Researcher: The surface this minibinder covers is a sheet of strands, with exposed aromatic rings and bordering loops, on a fibronectin type-III domain of human usherin.

The target is: RGANLTASVLNHTAIDVRWAKPTVQDLQGEVEYYTLFWSSATSNDSLKILPDVNSHVIGHLKPNTEYWIFISVFNGVHSINSAGLHATTCDG

The starting binder is: SDPETRRILLDNARMILEEVEERSDDEELREAAREFFREFEREADTKPISELFRANFEAYRELLAQ

Here is the predicted structure of the unmutated complex.
């Protein structure tokens, strides 16, 4: 299933996320781009990421806030989602 | 694009249901997850995208995060 996503809370406004590039076999193609998604109860956002990048620091987040995070991999034909994960920013 | 984002969010909702059914033998929780997915699927093409994100966030919190 998609890219393997992990996350580490850095501080009250930032979460560092990392993922493994899926194999050509699992993706049935090459990575064209990733799209990283993150949501809270009141917000949602996404970012397109180049195929040779496997980490990103999500910044400008609200303190003490729960986020649901997943990444989608586009192979030129269709997208495949990672399993999602839950991370909560620190108190500010 | 909007259509691709909607497919991604629908797949995310399906994954929530699949995870509940894999992890739990609580029939009420499993029924809640099925109802969530049926409603999500019904509305995926018409509901605002921000509301689809919110629905998945709420479902994760209520059905899986515990």
């Amino acid at each position: 299933r998609g890219a393997n996503l992990t996350a580490s809370v850095l501080n009250h406004t930032a979460i560092d996320v990392r993922w493994a590039k899926p194999t050509v076999q699992d993706l049935q193609g090459e990575v064209e781009y990733y799209t990283l998604f993150w949501s809270s109860a009141t917000s949602n956002d996404s970012l397109k990421i180049l195929p040779d990048v496997n980490s990103h620091v999500i910044g400008h987040l609200k303190p003490n806030t729960e986020y649901w995070i997943f990444i989608s991999v586009f192979n030129g034909v269709h997208s495949i989602n990672s399993a999602g994960l839950h991370a909560t920013t620190c108190d500010g | 694009s909007d259509p691709e984002t909607r497919r991604i969010l629908l797949d995310n909702a399906r994954m929530i249901l699949e995870e509940v059914e894999e992890r739990s033998d609580d029939e009420e929780l499993r029924e809640a997850a099925r109802e969530f997915f049926r409603e999500f699927e019904r509305e995926a093409d018409t509901k605002p995208i921000s509301e689809l994100f919110r629905a998945n966030f709420e479902a994760y919190r209520e059905l899986l995060a515990q």

Modeller: The binder lays helices 1 and 3 across that sheet. All structures and mutation effects here are computed predictions, not measurements. Each round is compared with the baseline, the best design so far.

Researcher: Label asparagine in place of binder Ser50, on helix 3: beneficial, detrimental or neutral?

Modeller: Neutral, by prediction, so serine stays. Either small polar side chain only grazes target Asn44.

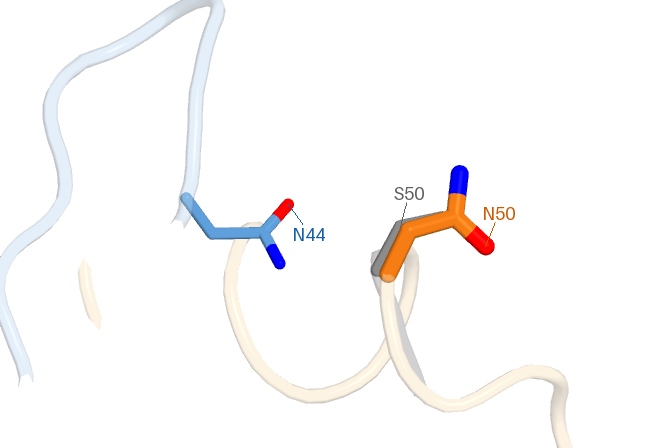
Asparagine in place of Ser50 near target Asn44, with the old side chain gray, the new orange and target residues blue. Each close-up shows one of several predicted models, with close polar atoms joined by dashes; the text follows the consensus of the predictions, so the two can differ.

Researcher: What do methionine in place of Phe53 and tyrosine in place of Phe57, on helix 3, do to the interaction?

Modeller: They tighten it greatly in the model, and both enter the baseline. Methionine keeps the packing on target Phe37 and Asn44. Tyrosine stays against target Trp68, trades Glu66 for Ser39, and hydrogen-bonds to the Ala41 backbone. Helix 1 also gains packing on target Phe37 and Phe74. Neither mutation can be credited alone.

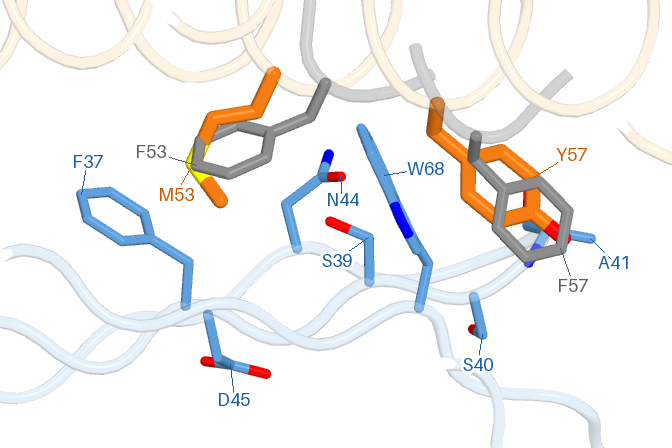
Methionine in place of Phe53 and tyrosine in place of Phe57, near target Phe37, Ala41 and Trp68.

Researcher: Keep, cut or indifferent: lysine in place of Asp11, on helix 1, with leucine in place of Arg54, on helix 3?

Modeller: Cut; predicted binding is far worse, with no reliable placement of the binder. Aspartate hydrogen-bonds to target Asn81, and arginine to the target backbone at Ser40 and Ala41. Reversing one charge and removing the other may disrupt both attachments.

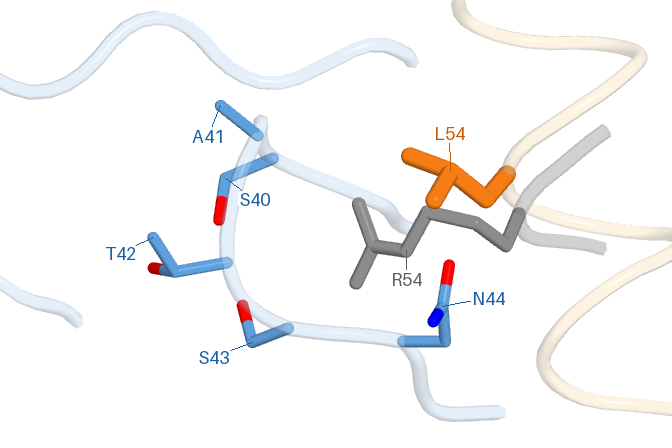
Leucine in place of Arg54, near target Ser40 and Ala41.

Researcher: Does arginine in place of Asn12, on helix 1, leave the target bound more firmly?

Modeller: Yes, more firmly in the prediction, and it carries forward. Arginine still lies on target Trp68 and Phe70, and reaches the Ser82 backbone with a hydrogen bond. Its length may let it serve both rings and polar groups.

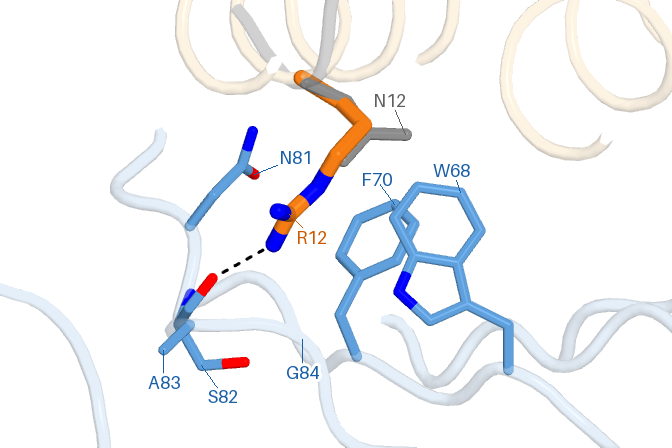
Arginine in place of Asn12, near target Trp68, Phe70 and Ser82.

Researcher: Which label suits arginine in place of Glu4, on helix 1, with threonine in place of Tyr57?

Modeller: Strongly detrimental, as modelled, and the binder's position becomes uncertain. Glutamate touches target Phe74 and hydrogen-bonds to Ser79, while tyrosine spans target Ala41 and Trp68. Threonine is probably too short for that span, though the charge reversal could also be responsible.

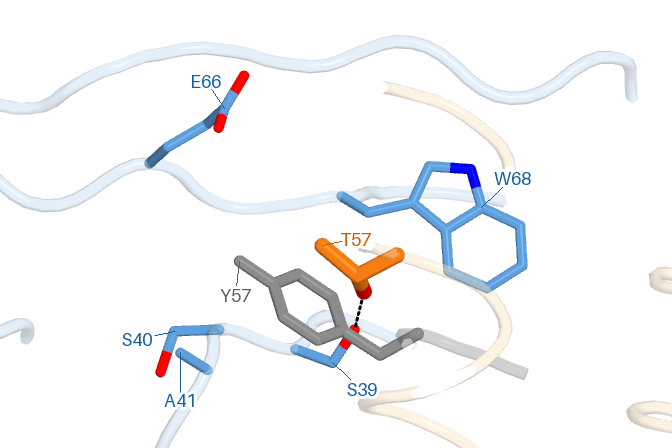
Threonine in place of Tyr57, near target Ala41 and Trp68.

Researcher: What does glutamine in place of Arg61, on helix 3, do?

Modeller: Nothing notable; the predicted interaction holds, and arginine stays. A salt bridge to target Glu66 gives way to a hydrogen bond with His86, suggesting the charge pair is replaceable.

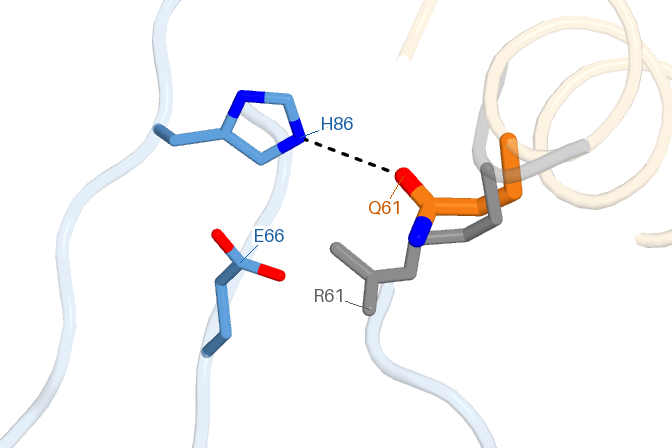
Glutamine in place of Arg61, near target Glu66 and His86.

Researcher: What is your call on asparagine in place of Ser50, on the present baseline?

Modeller: Keep; predicted binding improves. Serine's backbone hydrogen bond to target Asn44 becomes a glancing contact, while binder Arg54 gains a hydrogen bond to that residue. The earlier neutral result suggests that context matters, though these contacts don't clearly explain the gain.

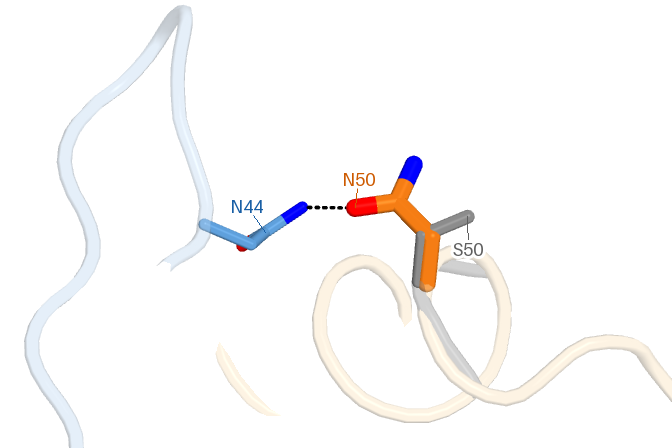
Asparagine in place of Ser50, beside target Asn44.

Researcher: Is the target held more firmly with glutamine in place of Arg12?

Modeller: No, about as firmly in the model, so arginine remains. Glutamine keeps the packing on target Trp68 and Phe70 but loses the Ser82 bond, and binder Ile16 gains contact with target Trp68. That bond appears dispensable.

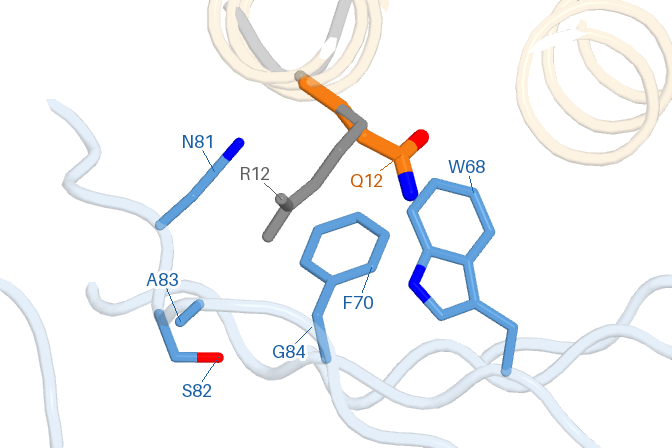
Glutamine in place of Arg12, near target Trp68, Phe70 and Ser82.

Researcher: Choose a label for asparagine in place of Arg12 with phenylalanine in place of Tyr60, on helix 3.

Modeller: Detrimental, by a large predicted margin. Asparagine loses the bond to target Ser82, and binder Asp2 its salt bridge to target Lys48. Phenylalanine keeps target Trp68 and adds His86. Undoing the earlier gain at position 12 probably contributes, as might the missing hydroxyl.

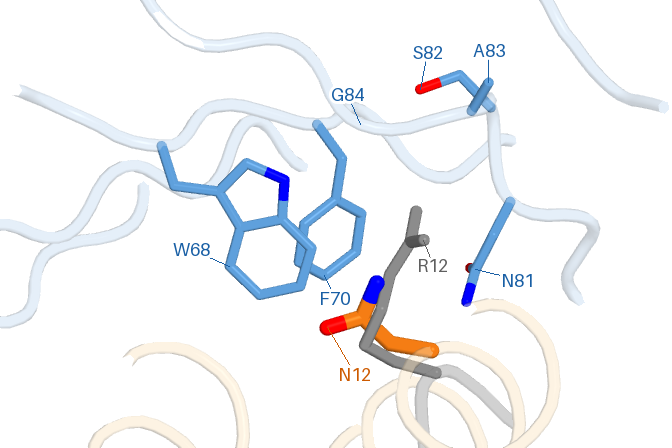
Asparagine in place of Arg12, near target Trp68, Phe70 and Ser82.

Researcher: Say what histidine in place of both Glu4 and Met15, on helix 1, does.

Modeller: It greatly loosens the modelled interaction. Binder His4 keeps target Phe74 and adds Tyr33, but loses the bond to the Ser79 backbone. Binder His15 gives up methionine's contact with target Asn81 and finds no steady partner. Rigid rings may fit these spots less readily than flexible chains.

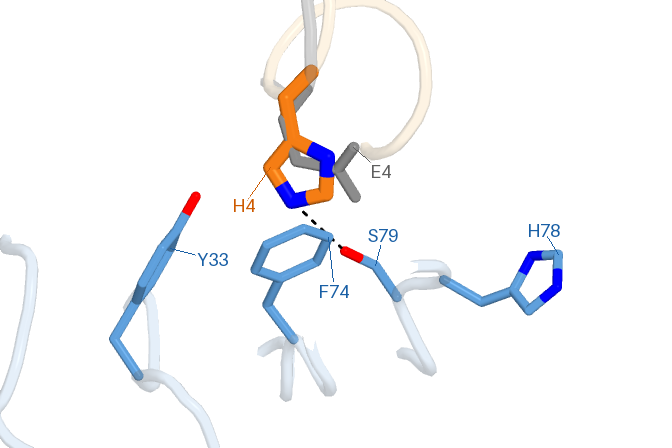
Histidine in place of Glu4, near target Tyr33, Phe74 and Ser79.

Researcher: Keep, cut or indifferent on phenylalanine in place of Arg12?

Modeller: Cut; predicted binding worsens sharply. The ring meets target Phe70 and Asn81 but loses Trp68 and the Ser82 bond, and other binder contacts fall away. An aromatic patch apparently need not favor another ring.

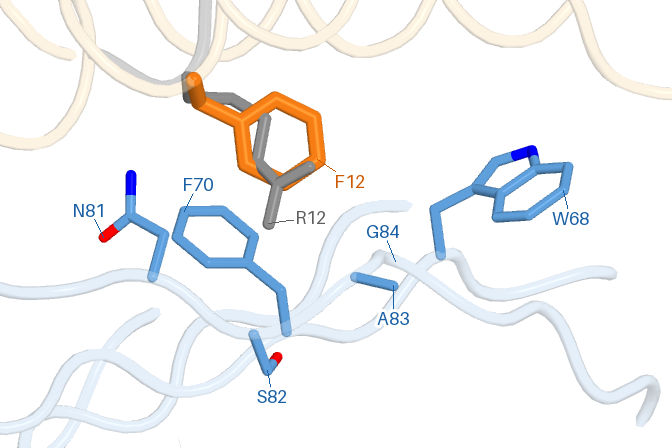
Phenylalanine in place of Arg12, near target Trp68, Phe70 and Asn81.

Researcher: Is the hold firmer with phenylalanine in place of Glu4 and serine in place of Asn56, on helix 3?

Modeller: No, it is predicted to be much weaker. Phenylalanine touches target Phe74, but its ring cannot make glutamate's hydrogen bonds to Ser79. The shorter serine scarcely reaches target Trp68. Either loss could matter.

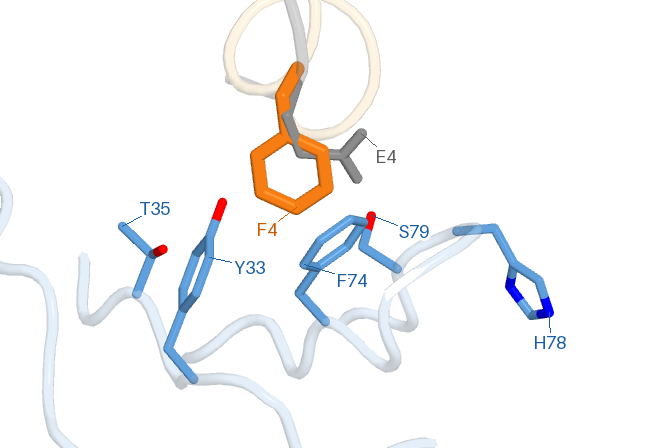
Phenylalanine in place of Glu4, near target Phe74 and Ser79.

Researcher: How would you label leucine in place of Asn56 with phenylalanine in place of Tyr60?

Modeller: Strongly detrimental in the prediction. Both still rest on target Trp68, but binder Arg12 and Tyr57 lose their hydrogen bonds to the target backbone. Making this patch greasier may shift how the helices sit.

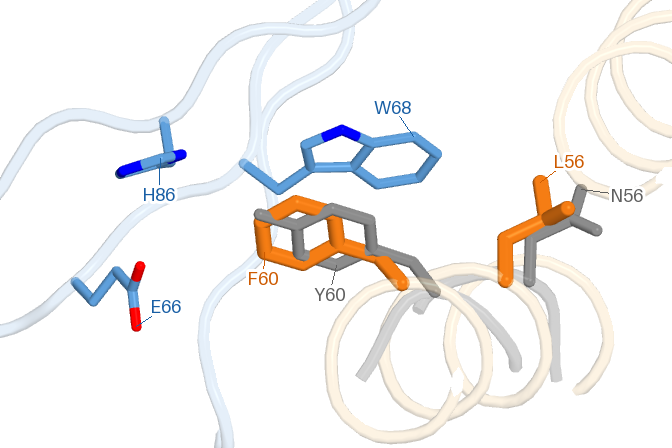
Leucine in place of Asn56 and phenylalanine in place of Tyr60, near target Trp68 and His86.

Researcher: What happens to the interaction with threonine in place of Arg12?

Modeller: It is expected to loosen greatly. Threonine keeps target Trp68 and Phe70, and bonds to Asn81 instead of Ser82. Glutamine loses that same bond harmlessly, so threonine's short, branched shape, less suited to a helix, is a likelier cause.

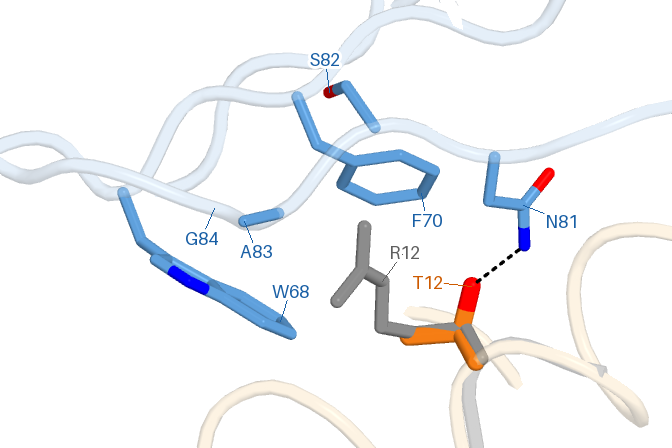
Threonine in place of Arg12, near target Trp68, Phe70 and Asn81.

Researcher: Give me a call on lysine in place of Asp11 with glutamate in place of Tyr60.

Modeller: Cut; computed binding is far worse, and no dependable arrangement emerges. Aspartate's bond to target Asn81 is again at stake, while glutamate replaces a ring on target Trp68 with a charge that Glu66 might repel. The two effects can't be separated.

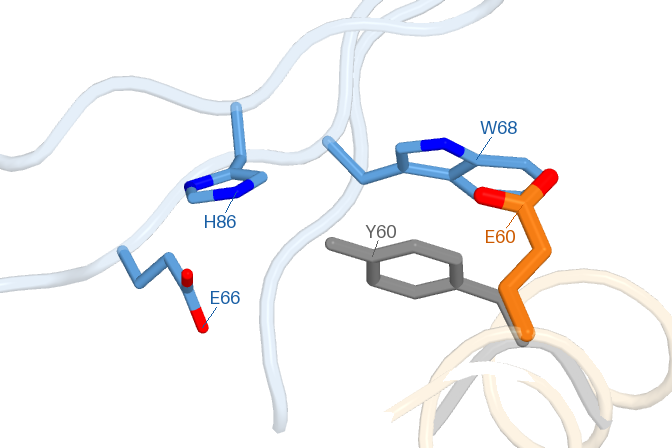
Glutamate in place of Tyr60, laid onto the earlier design's pose near target Glu66, Trp68 and His86.

Researcher: Do glutamate in place of Met15 and glutamine in place of Arg54 leave the target more firmly bound?

Modeller: Yes, by prediction, and both join the baseline. Glutamate turns packing on target Asn81 into a hydrogen bond. Glutamine keeps the bonds to the target's Ser40 and Ala41 backbone, loses Ser43, and engages Asn44 more fully. Both plausibly suit these polar surroundings, but their shares are unknown.

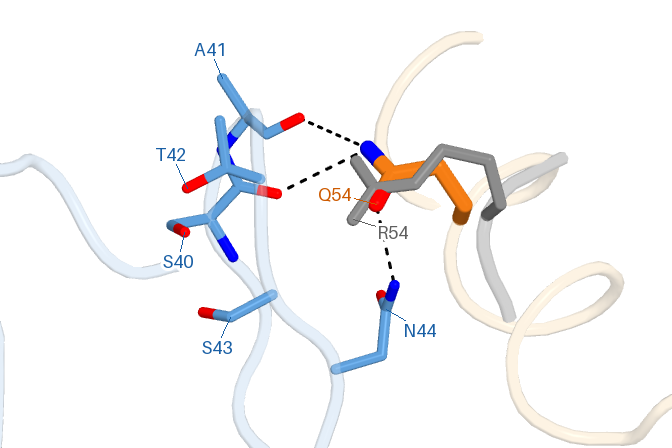
Glutamine in place of Arg54, near target Ser40, Ala41 and Asn44.

Researcher: Which label fits leucine in place of Ile8, on helix 1, with alanine in place of Arg61?

Modeller: Heavily detrimental in the model, which cannot place the binder with confidence. Isoleucine nestles among target Phe37, Phe70, Ser72 and Ser79, where different branching may fit poorly. Alanine cannot pair with target Glu66 or offer glutamine's alternative hydrogen bond, so it may contribute too.

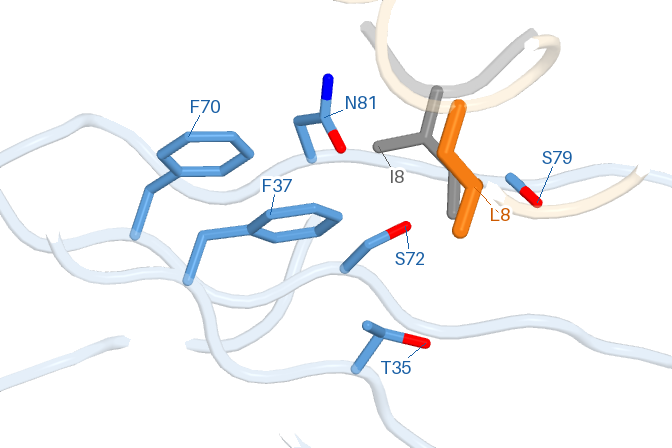
Leucine in place of Ile8, near target Phe37, Phe70, Ser72 and Ser79.

Researcher: What do tyrosine in place of Arg12 and phenylalanine in place of Tyr57 do?

Modeller: They greatly loosen the predicted interaction. Tyrosine bonds to the target backbone at Gly84 instead of Ser82 and presses on target Asn81, which loses its bond to binder Glu15. Phenylalanine keeps the existing packing. A ring at position 12 is again suspect, though not isolated here.

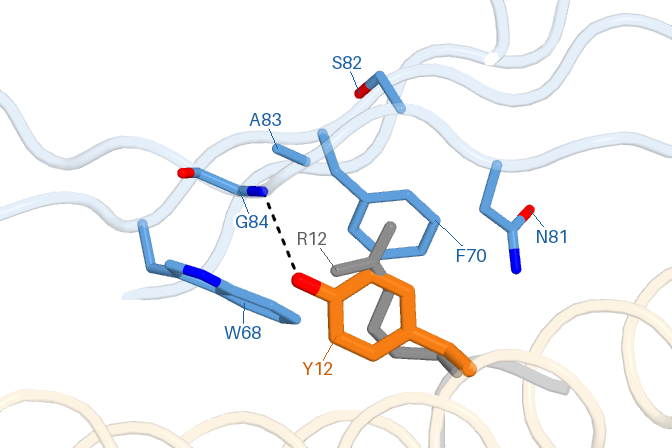
Tyrosine in place of Arg12, near target Asn81, Ser82 and Gly84.

Researcher: Which design is best overall?

Modeller: The one carrying Arg12, Glu15, Asn50, Met53, Gln54 and Tyr57, predicted to bind far better than the start, with a confidently modelled interface.

Its sequence is: SDPETRRILLDRAREILEEVEERSDDEELREAAREFFREFEREADTKPINELMQANYEAYRELLAQ

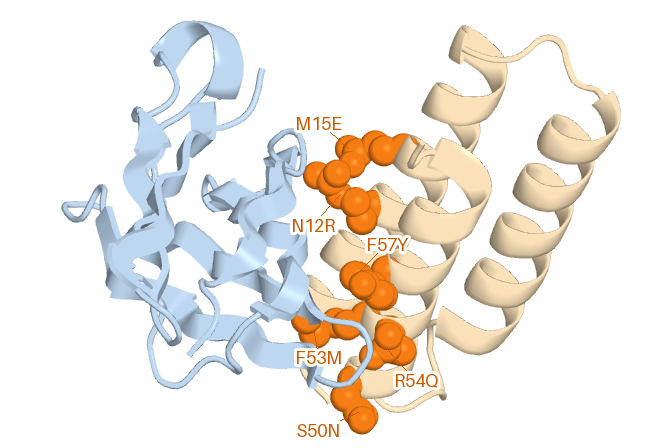
The final complex, target pale blue and binder pale orange, with side chains that differ from the start as orange spheres.

Researcher: What does this target want from a binder?

Modeller: The predictions favor covering target Phe37, Phe70 and Trp68 with the binder's hydrophobic Ile8 and Met53 and its tyrosines at 57 and 60. Binder position 12 does best with a long, flexible, polar chain, arginine or glutamine. Around that core they favor hydrogen-bonding partners: binder Glu4 for target Ser79, binder Glu15 for target Asn81, and binder Gln54 for target Ser40, Ala41 and Asn44.

They disfavor phenylalanine or threonine at binder position 12. On the less certain evidence of paired mutations, they also discourage replacing Glu4 or Ile8, putting lysine at 11, shrinking Tyr57, or stripping the polar groups from Asn56 and Tyr60.